Researcher: The target is a RelE/ParE family toxin of a type II toxin-antitoxin system from Pseudobutyrivibrio.

Target sequence: MAYNLIVTDEMDKLLENCVNYILRKLKNEQASSHLLDEVEKIYDEIEDNPGIYPVSDDPFLAALTYHEAVLHGMNYKIIYKYDDETVYILGIYHDLENYVDKIQQLWGSLNGTLQLLTKLNEAKISIKDEGTISADDIEKKLGL

Starting minibinder: MSNLSPQERRALLQVFRAGYLYGDEEAAAEAARFGLTLEEVRRIAAREVARFRAENGEDLSDEEAFLRFMATLEDEVLADYREARKNR

This is the structural model for those sequences.
């Protein structure tokens, strides 16, 4: 049975960017048409059977239960998730760019946030050791 | 349950996915599309993860709290999309 298909605004933006890059920078109408054909084919496949593509091997994407569908003949993948009734198309990404930037990914978004979370937890411990302070007071002190 | 607006929830999720997949330059570009710097996004996320941790388990590691928060945030974003579809 076909699922409801929801294409997120983020996917629409990412796909438009991919198409524009191929058309404008690479001047390759055949690759642009192939990208769109593969995307449509994948939407039809996962709308019909969202379990056909595996959960990502990537620890972060797997923790969010993201599935990956690889576009045939291209270094792109579609990230999606589904529940009992609905498939959510979350984004489209280029594998070669991910490989080059993977270490930077770990240093940037995740590492920076974890460092701030650690500082917040240390402030709670320090404040708790000196006396009781509410969560709102902690947030004001840290500028959160 | 986050106190973020639907737009703020989407911004956090998209920025972190972009940063994880493509690195800080792309994450900053995504943050700028929402009128934020990457540091502002990180500060908001750290605050919200801290609230999530306090509500759901203070014994979680920082990484576990972050991942569970991100999953909860995504569920809320997807619920926003479902509600928007129903109200059309």

Modeller: All structures here, and all judgements of whether binding rises, falls or holds, are computed rather than measured.

Researcher: True or false: L13M+Q14L+Y22R in the binder strengthens binding.

Modeller: True, predicted binding improves, and this mutant becomes the incumbent. All these positions lie in helix 1. M13 brushes target L64 and Y66, where leucine had no steady contact, and L14 rests on target E10 as glutamine did. R22 keeps the packing on target Y93 and trades a hydrogen bond to the target's H94 backbone for contact with target L14. The pose also shifts, so no single substitution can take the credit.

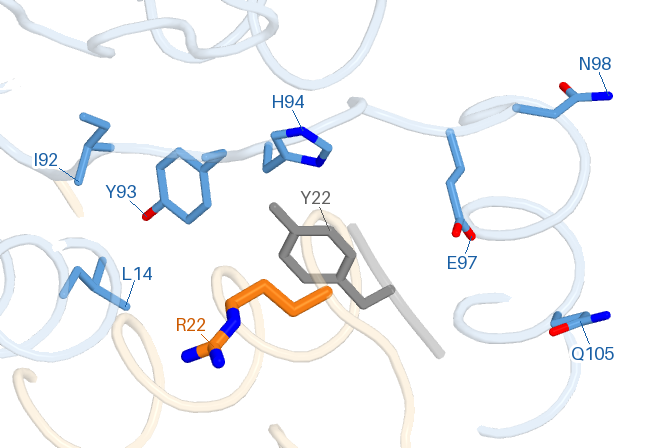
Y22R near target L14, Y93 and H94, with the old side chain gray, the new one orange and target residues blue. Throughout, dashed lines are the polar contacts of just the one model drawn; the discussion ignores those that don't recur across predictions.

Researcher: Compare M13F with the incumbent: which binds more tightly?

Modeller: M13F is predicted to, and it is carried forward. Phenylalanine settles against target L64, which methionine only grazed, so the larger, rigid ring probably covers that hydrophobic surface better. The binder also repositions, gaining salt bridges from R22 to target E10 and from E74 to target K81, while losing one from R82 to target D83.

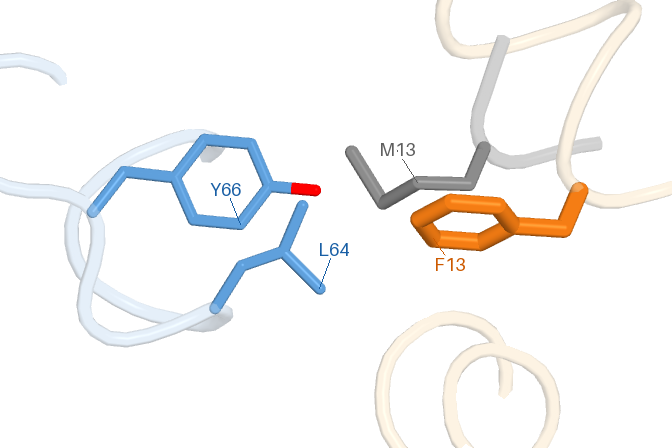
M13F beside target L64 and Y66.

Researcher: Does F16R+Y81I bind less well than the incumbent?

Modeller: Yes, far less well in the prediction, which finds no reliable binding arrangement. In helix 1, F16 only skimmed target L106, while Y81 in helix 4 lay across target T8, Y88 and L90. Adding charge at a hydrophobic position or removing that broad ring could each be responsible.

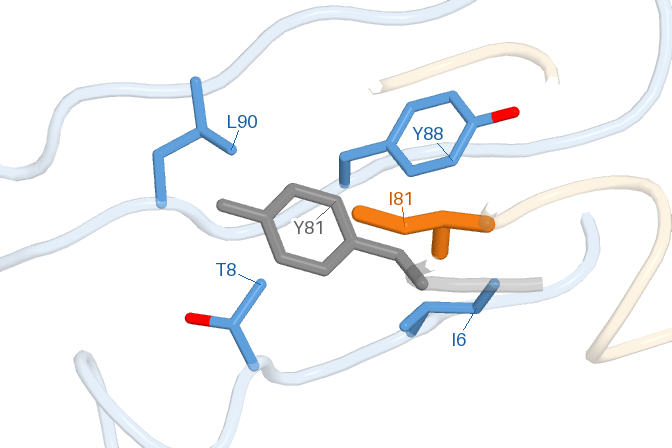
Y81I laid onto the incumbent's pose, with target I6, T8, Y88 and L90.

Researcher: After Y20Q+A50E+D62E, does binding go down?

Modeller: Yes, predicted binding drops sharply, and the binder's placement becomes uncertain. Y20 in helix 1 hydrogen-bonded to target D58 and nestled among target F60, L61, I103 and L106. Glutamine can hydrogen-bond but offers little hydrophobic surface. A50 and D62 had little or no target contact, making Y20Q the likeliest cause, though it isn't isolated.

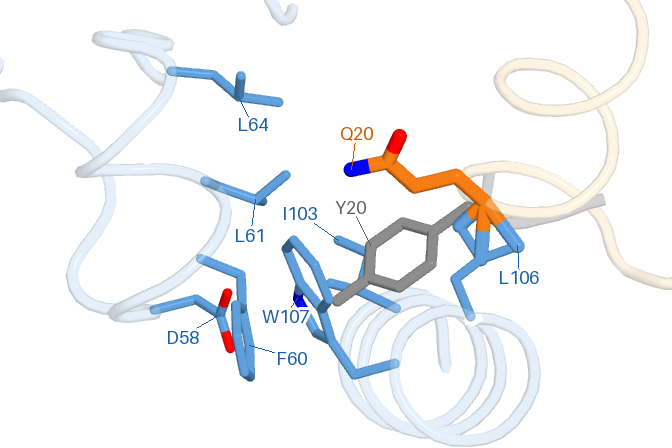
Y20Q among target D58, F60, L61, I103 and L106.

Researcher: True or false: A50F+L67E strengthens binding.

Modeller: False; modelled binding is much weaker. Unlike alanine, F50 in helix 3 reaches the target, around L117, L120 and I125. In helix 4, however, E67 puts a carboxylate against target F60, where leucine provided a hydrophobic partner. That mismatch may outweigh the added packing, or the bulky F50 may itself drive the accompanying shift in pose.

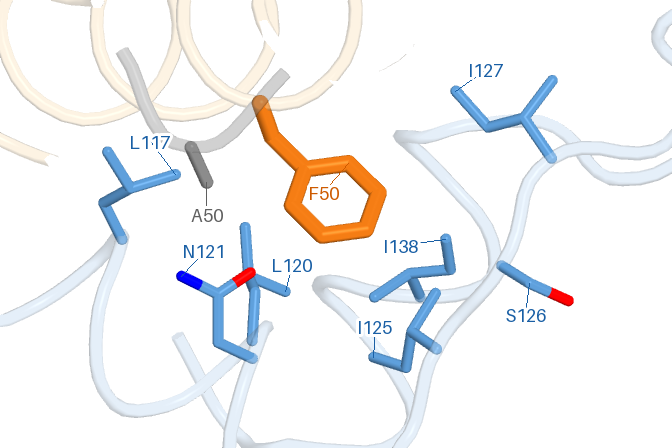
A50F near target L117, L120, N121, I125 and I127.

Researcher: Which binds more tightly, L4S or the incumbent?

Modeller: The incumbent, by prediction. Neither residue at this loop position touches the target steadily, so local contacts don't explain it. The binder does shift, and R22 loses its salt bridge to target E10.

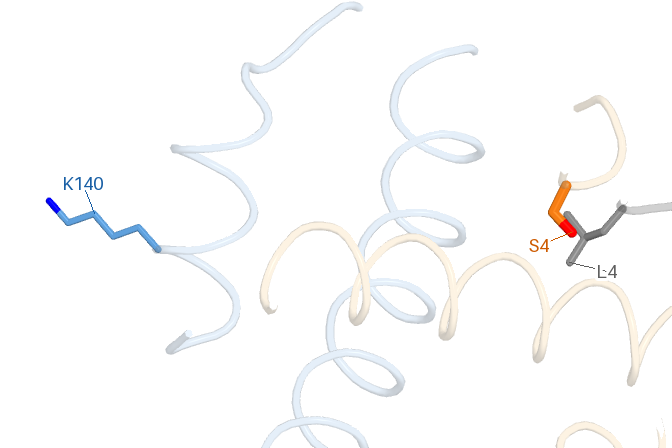
L4S with target K140.

Researcher: Does L21I+A71L bind less well?

Modeller: Yes, it is predicted to be far weaker. In helix 1, L21 touched both target L61 and Y93, whereas isoleucine keeps only Y93, perhaps because it branches nearer the backbone. L71 in helix 4 presses on target L64, which alanine hardly reached. The pose moves, and either substitution could be the cause.

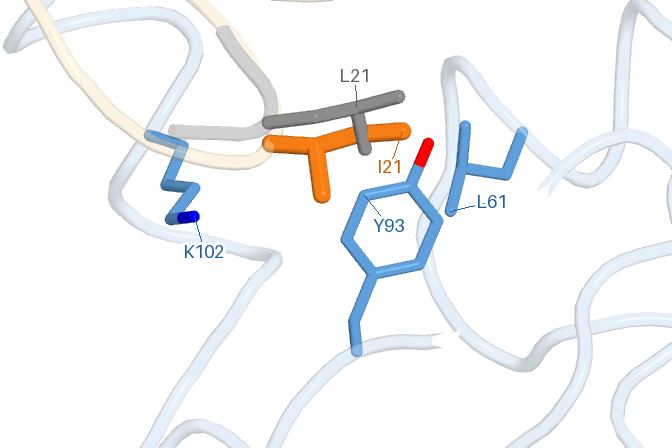
L21I with target L61, Y93 and K102.

Researcher: With E63Q+R85H, does binding fall?

Modeller: No, predicted binding rises, making this the incumbent. Both helix 4 positions keep their partners: Q63 lies on target W107 and H85 on target I6. Largely neutral side chains may suit these nonpolar surfaces better than charged ones. As the pose adjusts, binder R88 also gains a hydrogen bond to the target's V7 backbone. The substitutions' separate shares are unknown.

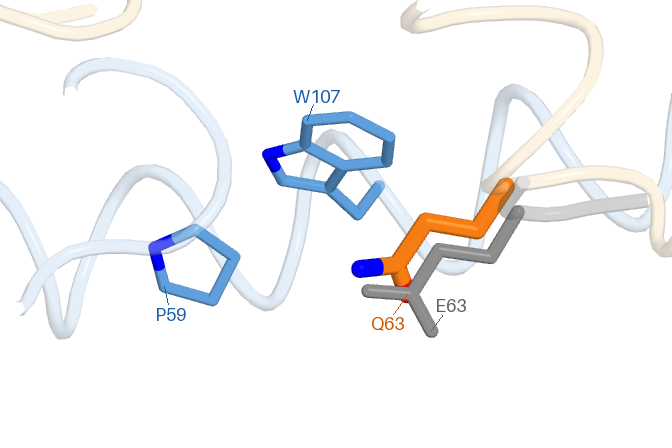
E63Q beside target P59 and W107.

Researcher: True or false: L21P strengthens binding.

Modeller: False; predicted binding is far weaker, with no dependable pose. Proline lacks leucine's reach toward target L61 and Y93, and without a backbone NH it probably distorts helix 1 beside Y20.

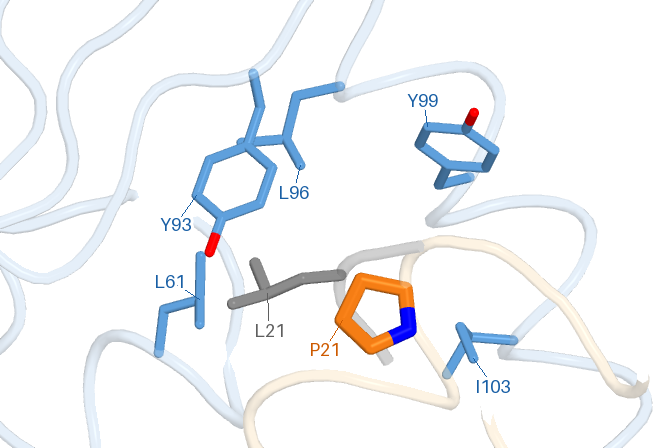
L21P laid onto the incumbent's pose, near target L61, Y93 and L96.

Researcher: Compare F16D+E74Q+R88K with the incumbent: which binds more tightly?

Modeller: The incumbent, by a wide predicted margin; the mutant has no trustworthy placement. E74 in helix 4 hydrogen-bonded to target Y66 and formed a salt bridge with target K81, which neutral glutamine cannot do. R88, in a loop, engaged the target's V7 backbone and D9, and lysine has fewer hydrogen-bond donors. F16 had no steady target contact, though aspartate there might unsettle the binder's fold.

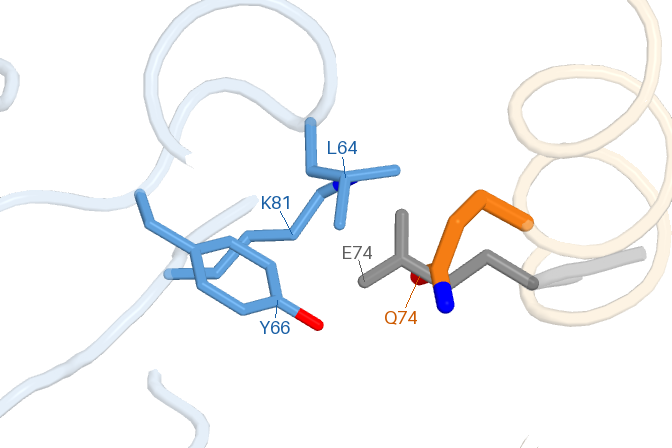
E74Q laid onto the incumbent's pose, with target L64, Y66 and K81.

Researcher: Does R43I bind less well than the incumbent?

Modeller: Yes, the prediction is weaker. From helix 3, arginine lightly touched target L117 and L144, while isoleucine sits on target T113. Arginine's length or charge may matter, but these contacts give no clear explanation.

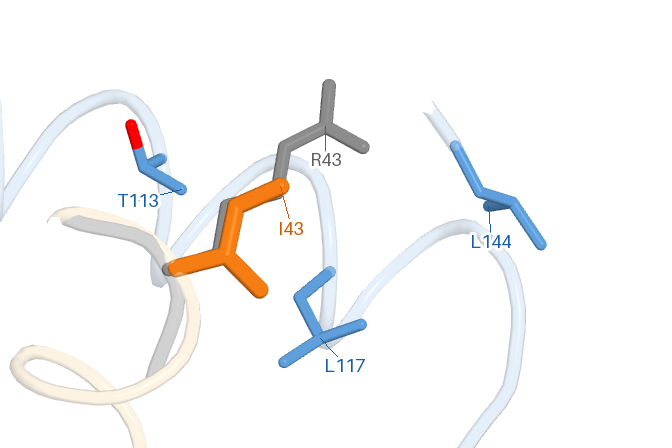
R43I with target T113, L117 and L144, the old binder laid onto the new pose.

Researcher: After F16L+R17H+Q63H, does binding go down?

Modeller: Yes, steeply in the model. R17 in helix 1 lay against target Y66 and hydrogen-bonded to it, and Q63 rested on target W107. Neither histidine holds a steady target contact, and position 16 still has none. The pose shifts too, so the lost contacts plausibly contribute, but blame can't be divided.

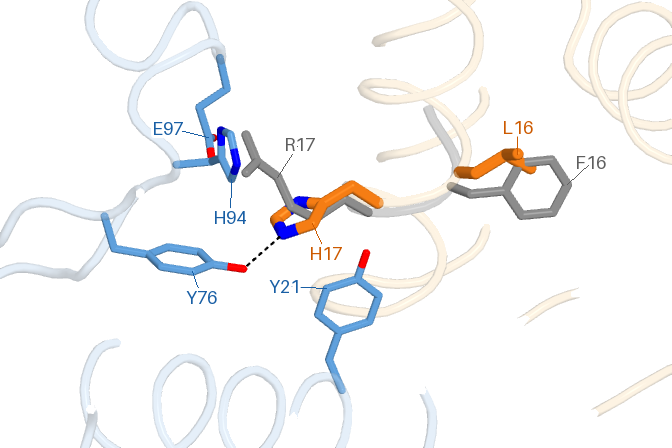
R17H and F16L with target Y21, Y76, H94 and E97, the old binder laid onto the new pose.

Researcher: True or false: M70T strengthens binding.

Modeller: False; predicted binding is essentially unchanged, so the incumbent stays. Threonine touches target F60 just as methionine did, suggesting that this helix 4 position doesn't require a long side chain.

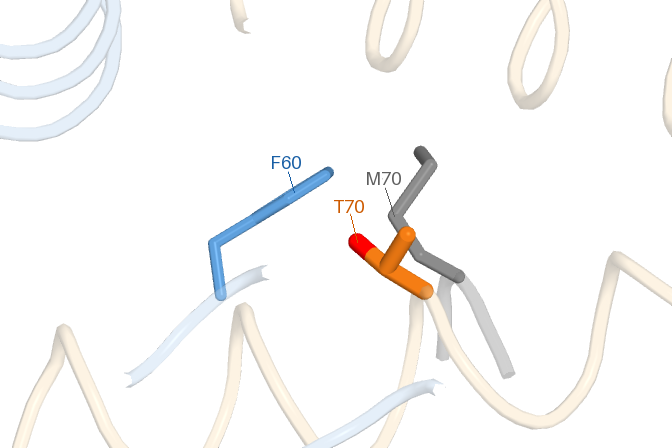
M70T beside target F60.

Researcher: Which binds more tightly, E74N+Y81D or the incumbent?

Modeller: The incumbent is expected to, by far. N74 keeps the hydrogen bond to target Y66 but loses the salt bridge to target K81, although binder D75 picks one up. D81 merely grazes target I6 and T8, giving up tyrosine's contact with target Y88 and L90. A small, charged residue seems a poor cover for that surface, but both losses may count.

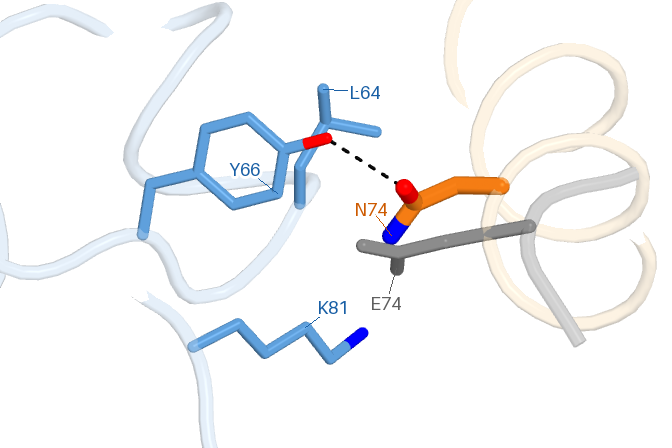
E74N with target L64, Y66 and K81.

Researcher: Does R43E+H85R bind less well?

Modeller: Yes, much less well by prediction. E43 reverses a charge and only skims target T113 and L117. Restoring R85 loses histidine's contact with target I6, and binder R88 lets go of the target's V7 backbone. This fits a preference for histidine at 85, but replacing R43 was already unfavorable with isoleucine.

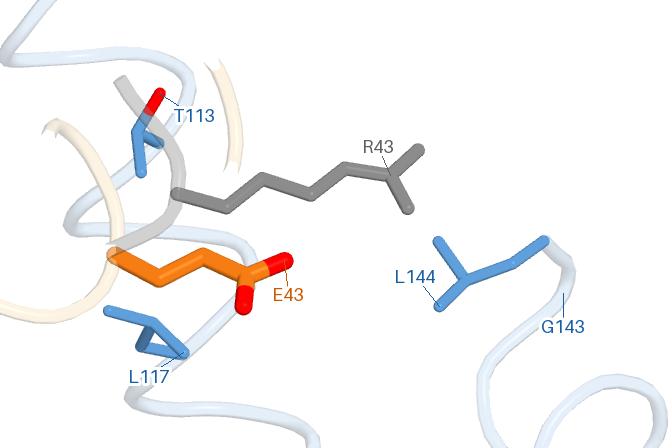
R43E near target T113, L117 and L144.

Researcher: With L21Q+R82L, does binding fall?

Modeller: Yes, predicted binding falls heavily, leaving no credible pose. Glutamine brings a polar amide to where L21 met target L61 and Y93. R82 in helix 4 lay along target I6 and Y88 and hydrogen-bonded to that tyrosine, which leucine's side chain cannot do. Either loss might be enough.

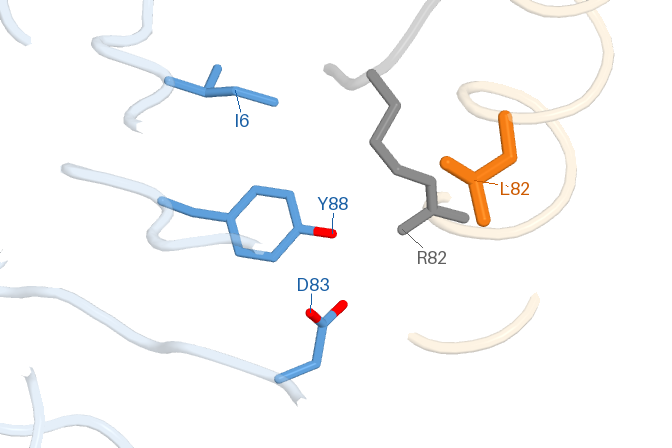
R82L laid onto the incumbent's pose, with target I6, D83 and Y88.

Researcher: True or false: R17L+Q63R strengthens binding.

Modeller: False; computed binding is far weaker. L17 still touches target Y66 but cannot hydrogen-bond to it. R63 stays on target W107 while adding a charge, and binder R88 loses its bond to the target's V7 backbone. Packing on target Y66 may not suffice, although position 17 never changes without 63.

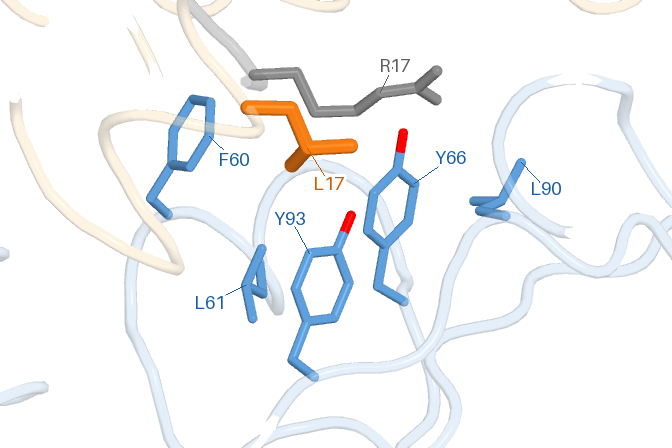
R17L near target F60, L61, Y66 and Y93.

Researcher: Compare F66Y+L67I+Y81H with the incumbent: which binds more tightly?

Modeller: Neither; they look equivalent in the prediction, and the incumbent remains. In helix 4, binder Y66 keeps target W107 and L110 but leaves target F60. I67 holds target F60 and adds P59, while H81 retains target T8 and Y88 but not L90. Binder F16 also gains contact with target F60 and W107. Preserving rings and hydrophobic character seems tolerated, though gains and losses could be cancelling.

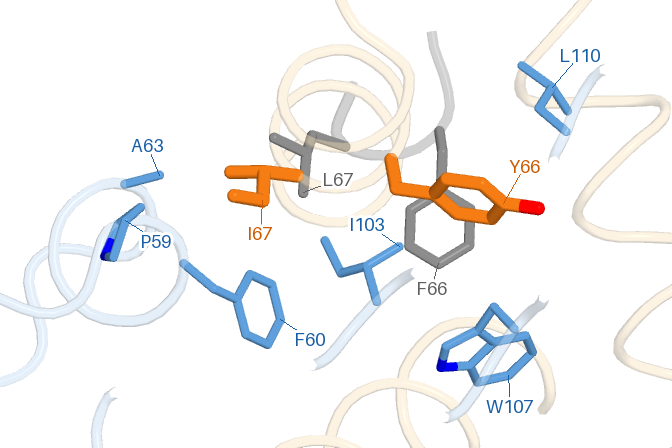
F66Y and L67I near target P59, F60, W107 and L110.

Researcher: Does L21F bind less well than the incumbent?

Modeller: Yes, it is predicted to be weaker. Phenylalanine keeps target L61 and Y93, reaches target I79 and L96, and makes a backbone hydrogen bond to target K102. The extra contacts don't explain the decline; perhaps leucine's size and shape simply fit better.

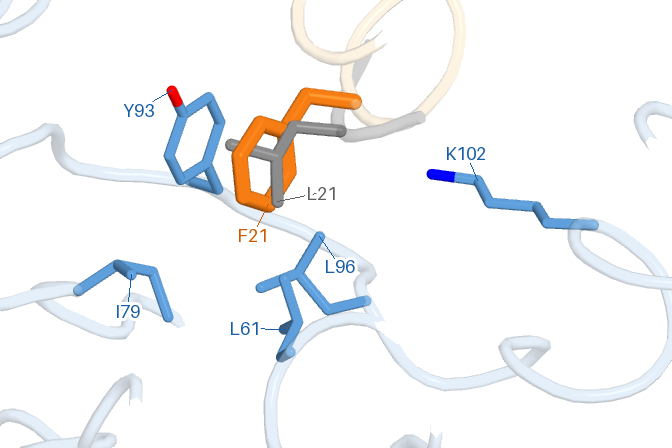
L21F among target L61, I79, Y93, L96 and K102.

Researcher: Which design is best overall?

Modeller: The one carrying L13F+Q14L+Y22R+E63Q+R85H relative to the start. It is predicted to bind far better than the starting design, with a confidently modelled interface.

Final sequence: MSNLSPQERRALFLVFRAGYLRGDEEAAAEAARFGLTLEEVRRIAAREVARFRAENGEDLSDQEAFLRFMATLEDEVLADYREAHKNR

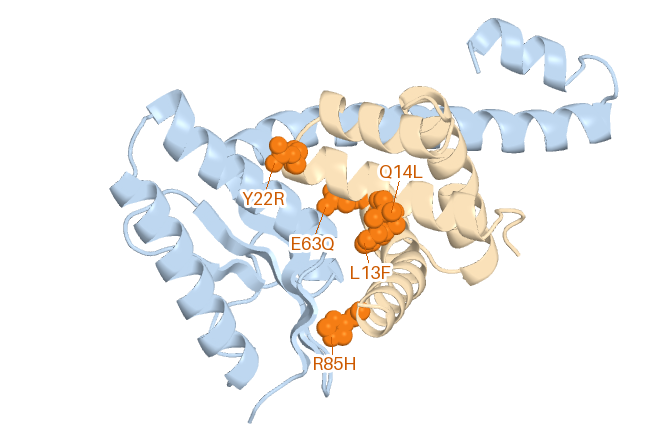
The final complex, with the target pale blue, the binder pale orange and side chains that differ from the start as orange spheres.

Researcher: What does this target want from a binder?

Modeller: The predictions favor hydrophobic packing from helices 1 and 4, supported by polar contacts. In helix 1, that means phenylalanine at 13 against target L64, tyrosine at 20 reaching target D58 and the surface around F60, and leucine at 21 against target L61 and Y93. R17 supplies a hydrogen bond to target Y66.

In helix 4, they favor a ring at 66 against target W107 and L110, a hydrophobic residue at 67 on target F60, and a ring at 81 over target T8 and Y88. Q63 and H85 are favored as a pair, while 70 accepts methionine or threonine. The best design also keeps E74 for target Y66 and K81, R82 for target Y88, and R88 for target V7 and D9.

The predictions argue against proline or phenylalanine at 21, serine at 4 and isoleucine at 43. Charges at 16, 67 or 81 and the loss of Y20, R17 or E74 also look risky, though that evidence comes from combined substitutions. Extra contacts alone do not guarantee better predicted binding.